# Nanobody substitutions against a bacterial YdhG-like protein

The target is a bacterial YdhG-like domain-containing protein.

Target sequence: MPRPTTIAEYLQAAPREGQPHLRRLYALLKRVAPNAQEAIKWGNPFFVEPRFVFAFSAHKAHVNFVPSAASLAAFGEELKSYRTTQNMLQLPYDQPLPEDLIRRIAEHCVQTVSEREDAGFW

Starting nanobody, numbered sequentially along its chain: QVQLVESGGGSVQAGGSLRLSCAASGKIDSNYVMGWFRQAPGKEREGVAALILRDGITYYADSVKGRFTVSLDNAKNTVYLQMNSLKPEDTALYYCAAVDSDDGVLFILGYAPYWGQGTQVTVSA

Computed backbone of the complex, before any changes:
Amino acid sequence: MPRPTTIAEYLQAAPREGQPHLRRLYALLKRVAPNAQEAIKWGNPFFVEPRFVFAFSAHKAHVNFVPSAASLAAFGEELKSYRTTQNMLQLPYDQPLPEDLIRRIAEHCVQTVSEREDAGFW
Amino acid sequence: QVQLVESGGGSVQAGGSLRLSCAASGKIDSNYVMGWFRQAPGKEREGVAALILRDGITYYADSVKGRFTVSLDNAKNTVYLQMNSLKPEDTALYYCAAVDSDDGVLFILGYAPYWGQGTQVTVSA
């Protein structure tokens, strides 16, 4: 199968076990950021508006949700019961997707994207 | 603690080739992503190529795909960037970078804790 060029293609090529979680995550992020551009950057789904808003990556047993570092930090207390690694929230496919928490983090990303101090997207 | 030292930069005419080297010291294992960024005068730093050490998966910026190849020599703890069919637009300071993560998204975002000092590549028309 050719390498995905859209997030829809990426989801179709993802591990079968993860596709329900990935489709739910994607639908949720589209609703939170309806005006963001979708892109595949080095094999990973990105939402940009026009700067990086959030991304995710599919793995064999989990999906990594990658908000801004500031947004992840802002929810630190609520994230204590979840596994996080290096600015990522790990979401196992064999656990319920915490949609309300993800929605609130994603909304924070959208609300704060213009306020970030770091230099450009890249 | 990881230290990265680039070498192999220089001047070439358009159409030429160069090979950059990035020697890593310290503890590099399969949990790393290593690769290359570049910055041209007056422009933002941009990702060029990356290699995920665990599975050897490589990624390239669209502007270099088919011309550049990133590779690893495990015995020497060294990552290479082979640059073929060079263009004046490839003129930049090239940086090696590394992140202790098996997920390439952090590398793409420039969240690498380890960077080299850079090696200059100049391509004349």
């Amino acid at each position: 199968m050719p390498r995905p060029t859209t997030i829809a293609e990426y989801l179709q090529a993802a591990p079968r076990e993860g596709q329900p979680h990935l489709r739910r995550l994607y639908a949720l992020l589209k609703r939170v950021a309806p005006n963001a551009q979708e892109a595949i950057k080095w094999g990973n789904p990105f939402f940009v508006e026009p700067r990086f808003v959030f991304a995710f990556s599919a793995h064999k047993a989990h999906v990594n949700f990658v908000p801004s570092a500031a947004s992840l930090a802002a929810f630190g207390e609520e994230l204590k019961s979840y596994r996080t690694t290096q600015n990522m929230l790990q979401l196992p496919y064999d656990q319920p997707l915490p949609e309300d928490l993800i929605r609130r983090i994603a909304e924070h990303c959208v609300q704060t994207v213009s306020e970030r101090e770091d230099a450009g997207f890249w | 603690q990881v230290q990265l030292v680039e070498s192999g930069g220089g001047s070439v005419q358009a159409g030429g080739s160069l090979r950059l080297s990035c020697a890593a010291s310290g503890k590099i294992d399969s949990n790393y992503v290593m690769g290359w960024f570049r910055q041209a005068p007056g422009k933002e730093r941009e990702g060029v190529a990356a290699l995920i050490l665990r599975d050897g998966i490589t990624y390239y910026a669209d502007s270099v795909k088919g011309r550049f190849t990133v590779s690893l020599d495990n015995a020497k703890n060294t990552v290479y960037l082979q640059m073929n069919s060079l263009k004046p637009e490839d003129t930049a300071l090239y940086y090696c970078a590394a992140v202790d993560s098996d997920d390439g998204v952090l590398f793409i975002l420039g969240y690498a804790p380890y960077w080299g000092q850079g090696t200059q590549v100049t391509v004349s028309a």

Every structure and binding outcome here is a computational prediction, and none has been measured.

## V105T/I108L

In the V105T/I108L variant, the binder's predicted hold on the target is weaker. In the starting design, CDR3 residue V105 rests on the target's N44 and V66. Its neighbor I108 lies against the target's K41, W42, F46 and W122, with a backbone hydrogen bond to W122. The candidate has no reliable pose, so either the added hydroxyl or the shifted branch point could be responsible. The starting design remains the incumbent.

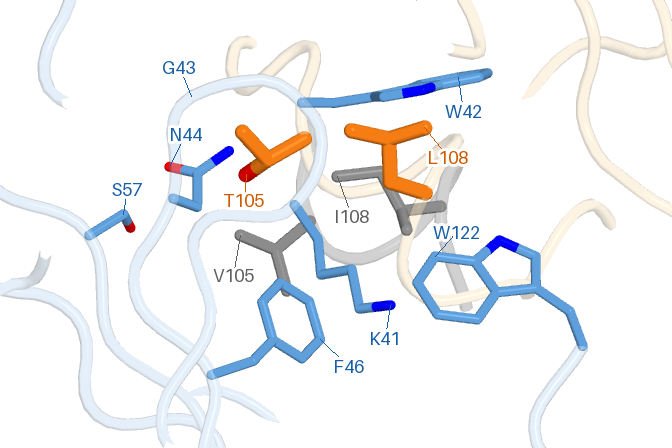
V105T/I108L overlaid on the earlier pose near target N44, F46 and W122, with old side chains gray, new ones orange and target residues blue. Here and below, any dashes link polar atoms that lie close in one sampled model; only those that persist from model to model count as bonds in the text.

## I108W/L109D

The modelled interface after I108W/L109D is far less stable. Binder L109 normally sits against the target's F46 and F52, where aspartate would probably be poorly solvated, and tryptophan may crowd the space around 108. No convincing complex emerges to separate these explanations, and both substitutions are dropped.

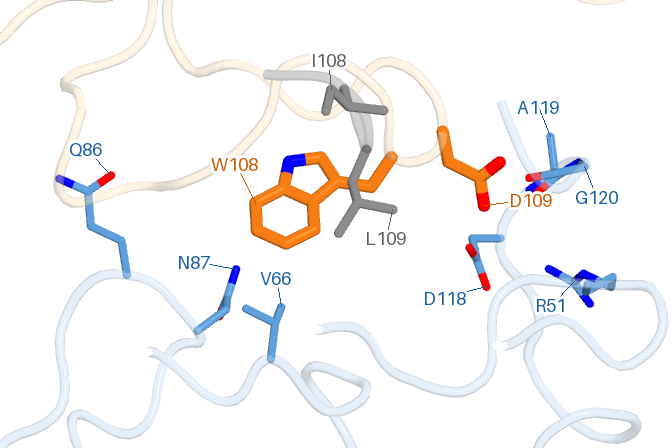
I108W/L109D overlaid on the earlier pose, with target residues including V66, N87 and A119.

## I108R

Following I108R, the complex shows severely impaired predicted binding. The model cannot place this candidate with confidence. Arginine would bring a long, positively charged side chain among the target's W42, F46 and W122, close to K41, so I suspect charge, crowding or both. The incumbent stands.

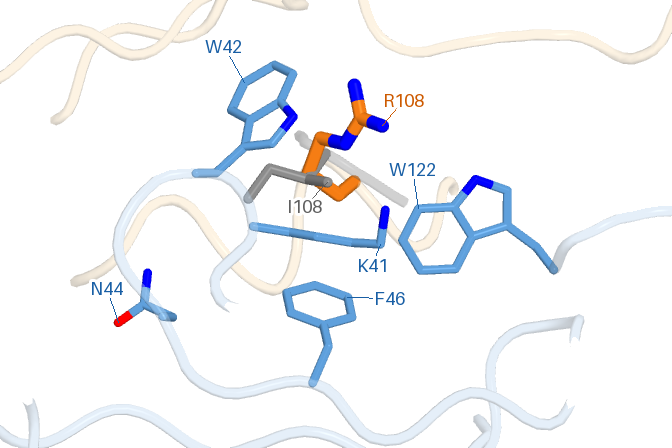
I108R with target K41, W42, N44, F46 and W122.

## G104L

In the G104L variant, the binder's computed hold is stronger. The glycine makes no persistent contact, and the leucine only grazes the target's W42 and N44. The clearer change is nearby: binder D103 gives up the target's S57 and H59, while binder D102 now packs against H59 and hydrogen-bonds to it through backbone and side chain. Replacing a flexible glycine may settle CDR3 into a more favorable conformation. This candidate becomes the incumbent.

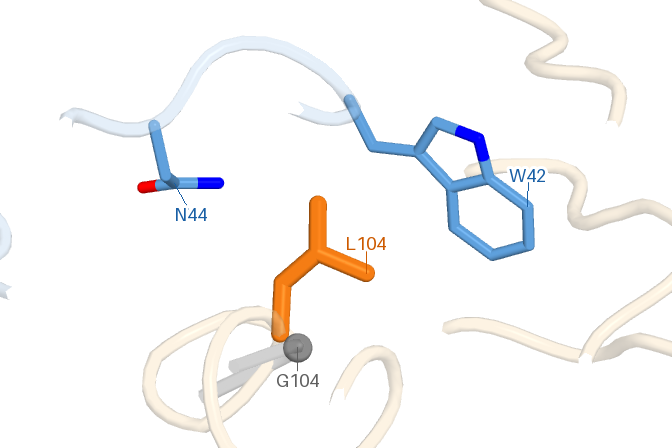
G104L with target W42 and N44.

## Y59W/D102N/D103P/Y111Q

The interface after Y59W/D102N/D103P/Y111Q is predicted to be much less stable. In the incumbent, CDR2 residue Y59 lies against the target's R3, W42 and G43 and hydrogen-bonds to R3. In CDR3, D102 engages the target's H59, D103 its M88, and Y111 its N87. All these contact residues change together and no dependable pose results, so I cannot single out a cause. None is kept.

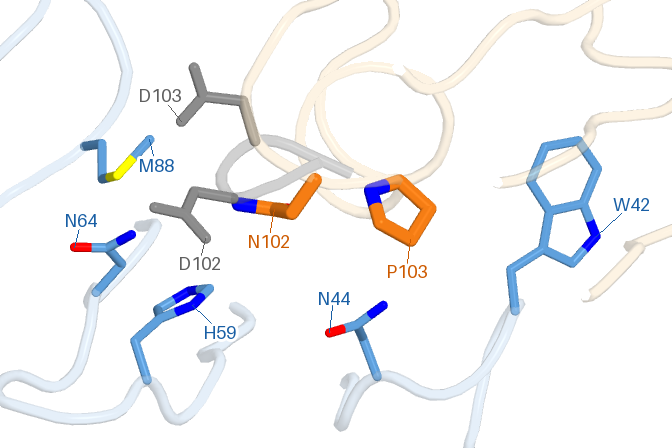
D102N/D103P overlaid on the earlier pose, with target W42, N44, H59, N64 and M88.

## V105A

Following V105A, modelled binding is sharply impaired. The incumbent's valine covers N44, F46 and V66 on the target's strands, whereas the alanine candidate has no well-defined pose. Only a pair of methyl groups is removed, which suggests that filling this patch of sheet is central to the interface. Valine stays.

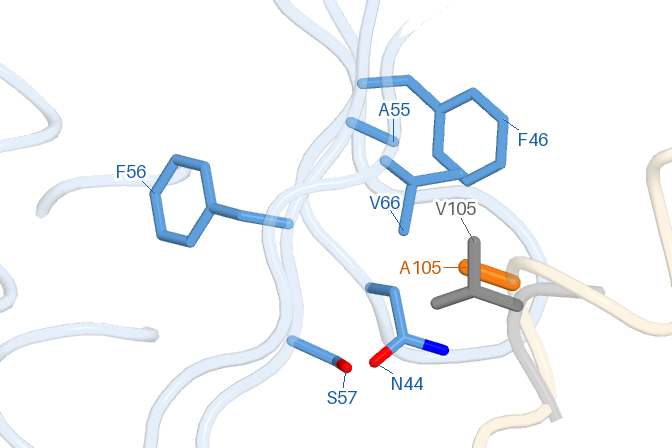
V105A with target N44, F46, A55, F56, S57 and V66.

## T58L

In the T58L variant, the predicted hold is essentially unchanged. Threonine and leucine at this CDR2 position both just brush the target's R3, so the extra hydrophobic surface apparently has little to bury against. Binder Y111 also slips off the target's N87 at no evident cost. The incumbent is retained.

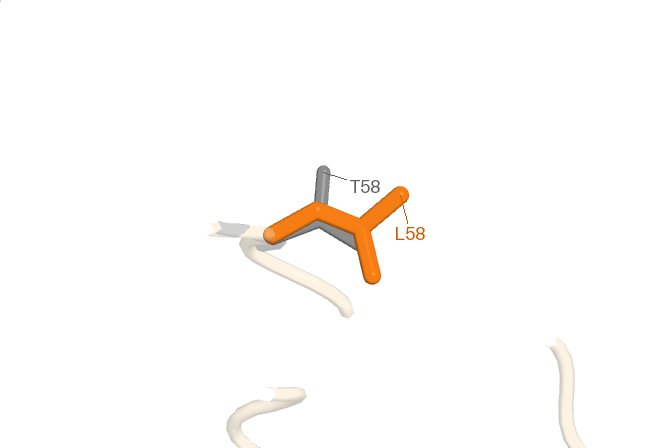
T58L, with no target residue close enough to be drawn.

## T58I/Y59R/L104R/L106K

The computed interface after T58I/Y59R/L104R/L106K is far less stable. Binder T58 and L104 make only glancing contacts, but Y59 covers the target's R3, W42 and G43, and L106 rests on its N87 and M88. The new positive charges could be repelled by R3 or disrupt nonpolar packing. Without a credible pose that remains conjecture, and the set is discarded.

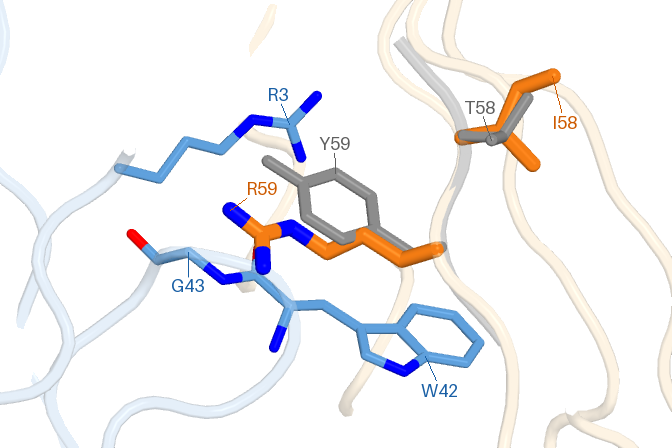
Y59R/T58I overlaid on the earlier pose, with target R3, W42 and G43.

## D102E/F107L

Following D102E/F107L, the complex shows improved predicted binding. Binder residue 102 still packs against the target's H59, but its hydrogen bonds move to H62 and N64, plausibly because glutamate reaches farther. Binder 107 loses its contact with the target's W42, and Y111 leaves N87. The new hydrogen bonds are a tempting explanation, though neither substitution is tested alone. Both enter the incumbent.

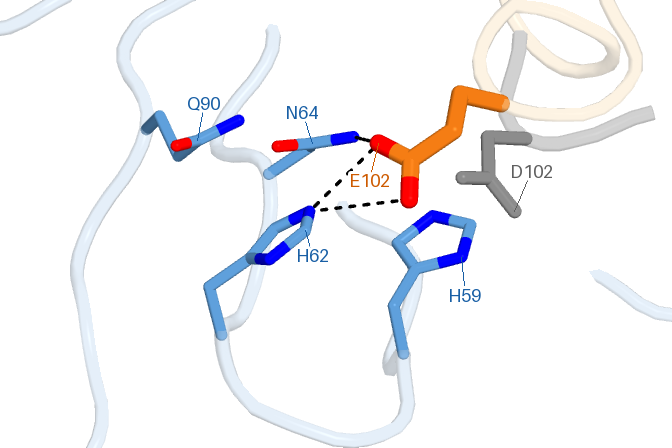
D102E with target H59, H62, N64 and Q90.

## G110D

In the G110D variant, the binder's modelled hold is much weaker. The CDR3 glycine only skims the target's A119, while the aspartate presses against F121. Binder Y111 regains the target's N87, and E102 loses its hydrogen bond to N64. These changes hardly explain so large a drop. A carboxylate beside an aromatic ring may be costly, or the loop may need glycine's backbone freedom. Glycine is kept.

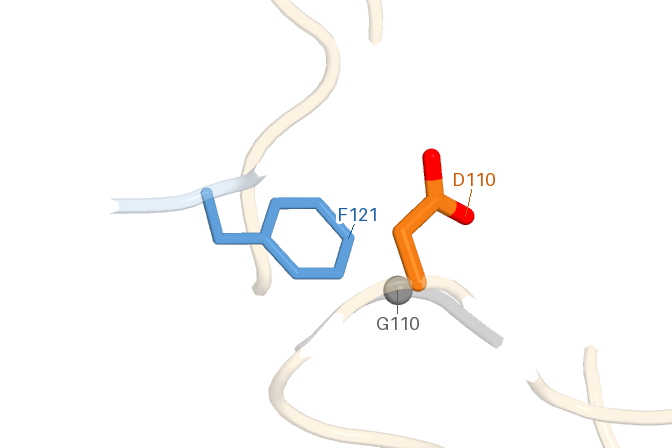
G110D with target F121.

## Y59V/V105I/I108V/G110S

The interface after Y59V/V105I/I108V/G110S is expected to be far less stable. The candidate removes the binder ring that lies on the target's R3, W42 and G43, enlarges 105 against the sheet, trims 108 beside W42 and F46, and gives 110 a side chain. No trustworthy pose is found. The loss of glycine echoes G110D, but any of these changes could contribute, and the incumbent stays.

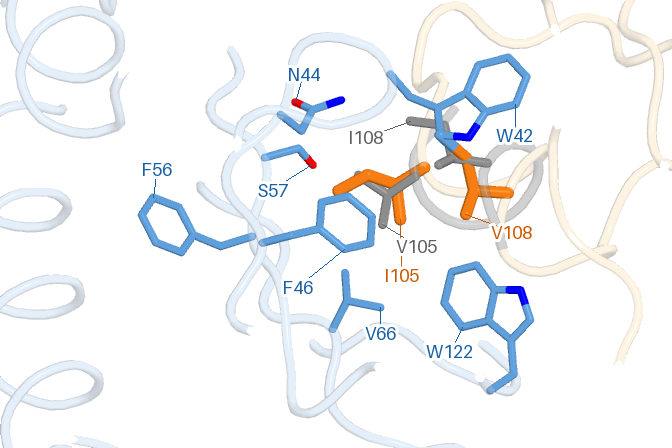
I108V/V105I with target W42, N44, F46, F56, S57, V66 and W122.

## S101V/I108A

Following S101V/I108A, computed binding improves. Binder 101 has no lasting target contact as either residue. Alanine at 108 keeps the target's K41, W42 and F46 but no longer packs on N44 or W122. Meanwhile, the binder's framework F37 and CDR3 L107 come onto W42, V105 reaches the target's S57, and E102 loses its hydrogen bonds to H62 and N64.

A smaller residue at 108 may let its neighbors close around W42, although V101 could also be shaping the loop. Evidently isoleucine's bulk is dispensable here, so I108R more likely suffers from what arginine adds. The pair is carried forward.

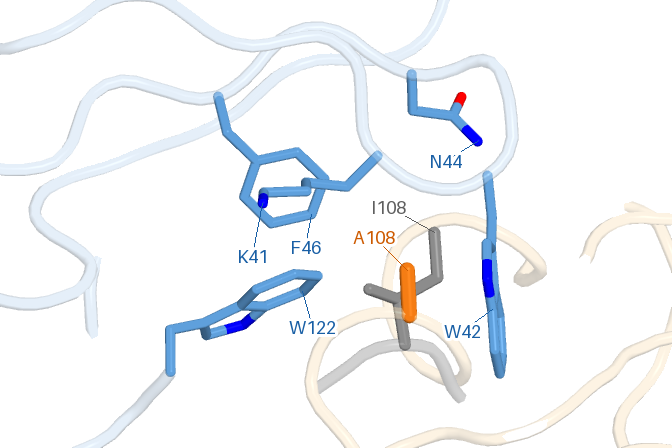
I108A with target K41, W42, N44, F46 and W122.

## L53W/D100P/Y111K/P113D

In the L53W/D100P/Y111K/P113D variant, the predicted hold is stronger. Lysine at binder 111 packs against the target's N87, which the tyrosine only grazes in the incumbent. CDR2 position 53 and CDR3 positions 100 and 113 make no consistent target contact before or after. Binder E102 and D103 lose their packing on the target's H59 and M88, respectively. The contacts do not account well for the gain, and proline stiffening CDR3 is only a guess. The whole set joins the incumbent.

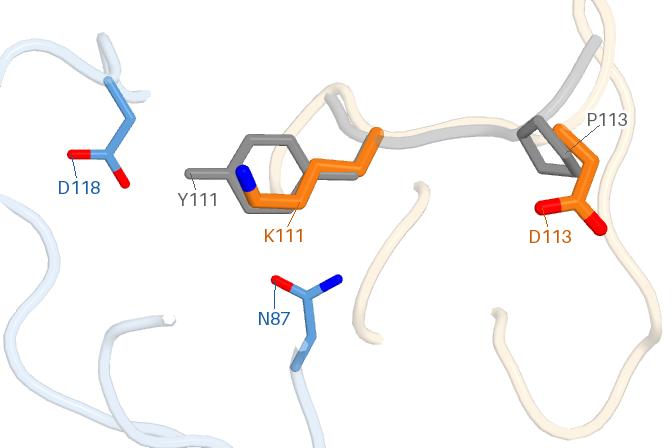
Y111K/P113D with target N87 and D118.

## V105D/L109S

The modelled interface after V105D/L109S is much less stable. Binder V105 now covers the target's N44, F46, S57 and V66, and L109 lies on F46 and F52. The candidate has no secure pose, as one might expect when a charge and a small polar group replace the nonpolar side chains around F46. Their separate costs are unknown, and neither is adopted.

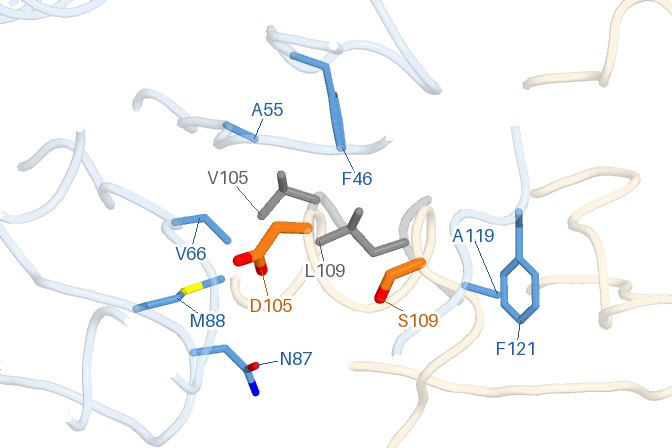
V105D/L109S overlaid on the earlier pose, with target residues including F46, A55, V66 and M88.

## Y59F

Following Y59F, predicted binding is about the same. Phenylalanine lies against the target's W42 and G43 just as tyrosine does. The tyrosine's earlier hydrogen bond to the target's R3 is already absent in the incumbent, so its hydroxyl appears to add little. The incumbent keeps Y59.

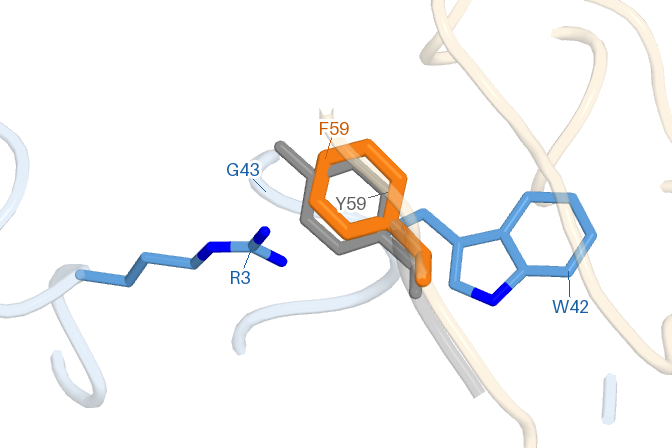
Y59F with target R3, W42 and G43.

## The resulting design and what the target favors

The best design overall carries L53W/D100P/S101V/D102E/G104L/F107L/I108A/Y111K/P113D. It has a confidently modelled interface and is predicted to bind far better than the starting nanobody.

Final sequence: QVQLVESGGGSVQAGGSLRLSCAASGKIDSNYVMGWFRQAPGKEREGVAALIWRDGITYYADSVKGRFTVSLDNAKNTVYLQMNSLKPEDTALYYCAAVPVEDLVLLALGKADYWGQGTQVTVSA

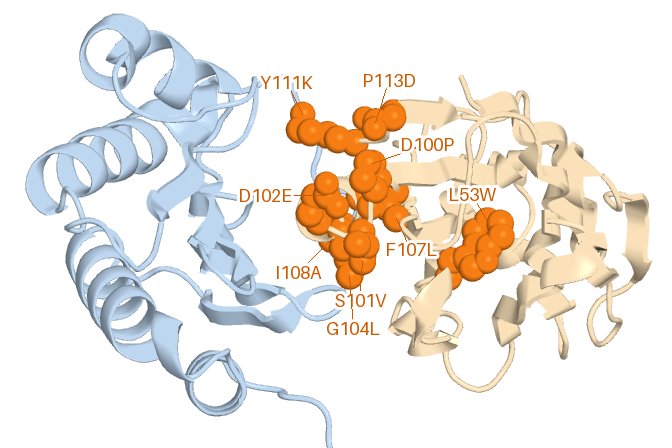
The whole final complex, with the target pale blue, the binder pale orange and side chains that differ from the start as orange spheres.

The predictions favor a largely nonpolar surface around the target's W42 and F46. Binder F37, A50, Y59, L104, L107 and A108 gather around W42, and either tyrosine or phenylalanine serves at 59. Alanine suffices at 108, where it also touches the target's K41 and F46 and makes a backbone hydrogen bond to W122.

On the target's sheet, the models favor valine at binder 105. They also support keeping leucine at 109 against the target's F46 and F52, and at 106 against N87 and M88, although those leucines are only ever changed in combination. The periphery looks more permissive: lysine at binder 111 is accommodated beside the target's N87, and T58 meets R3 through its backbone. The hydrogen bonds from binder 102 and 103 do not persist as the design improves.

The clearest things to avoid, by these predictions, are alanine at binder 105, arginine at 108 and aspartate in place of G110. Polar replacements at 105 and 109 also look unfavorable, though that evidence comes only from combined substitutions.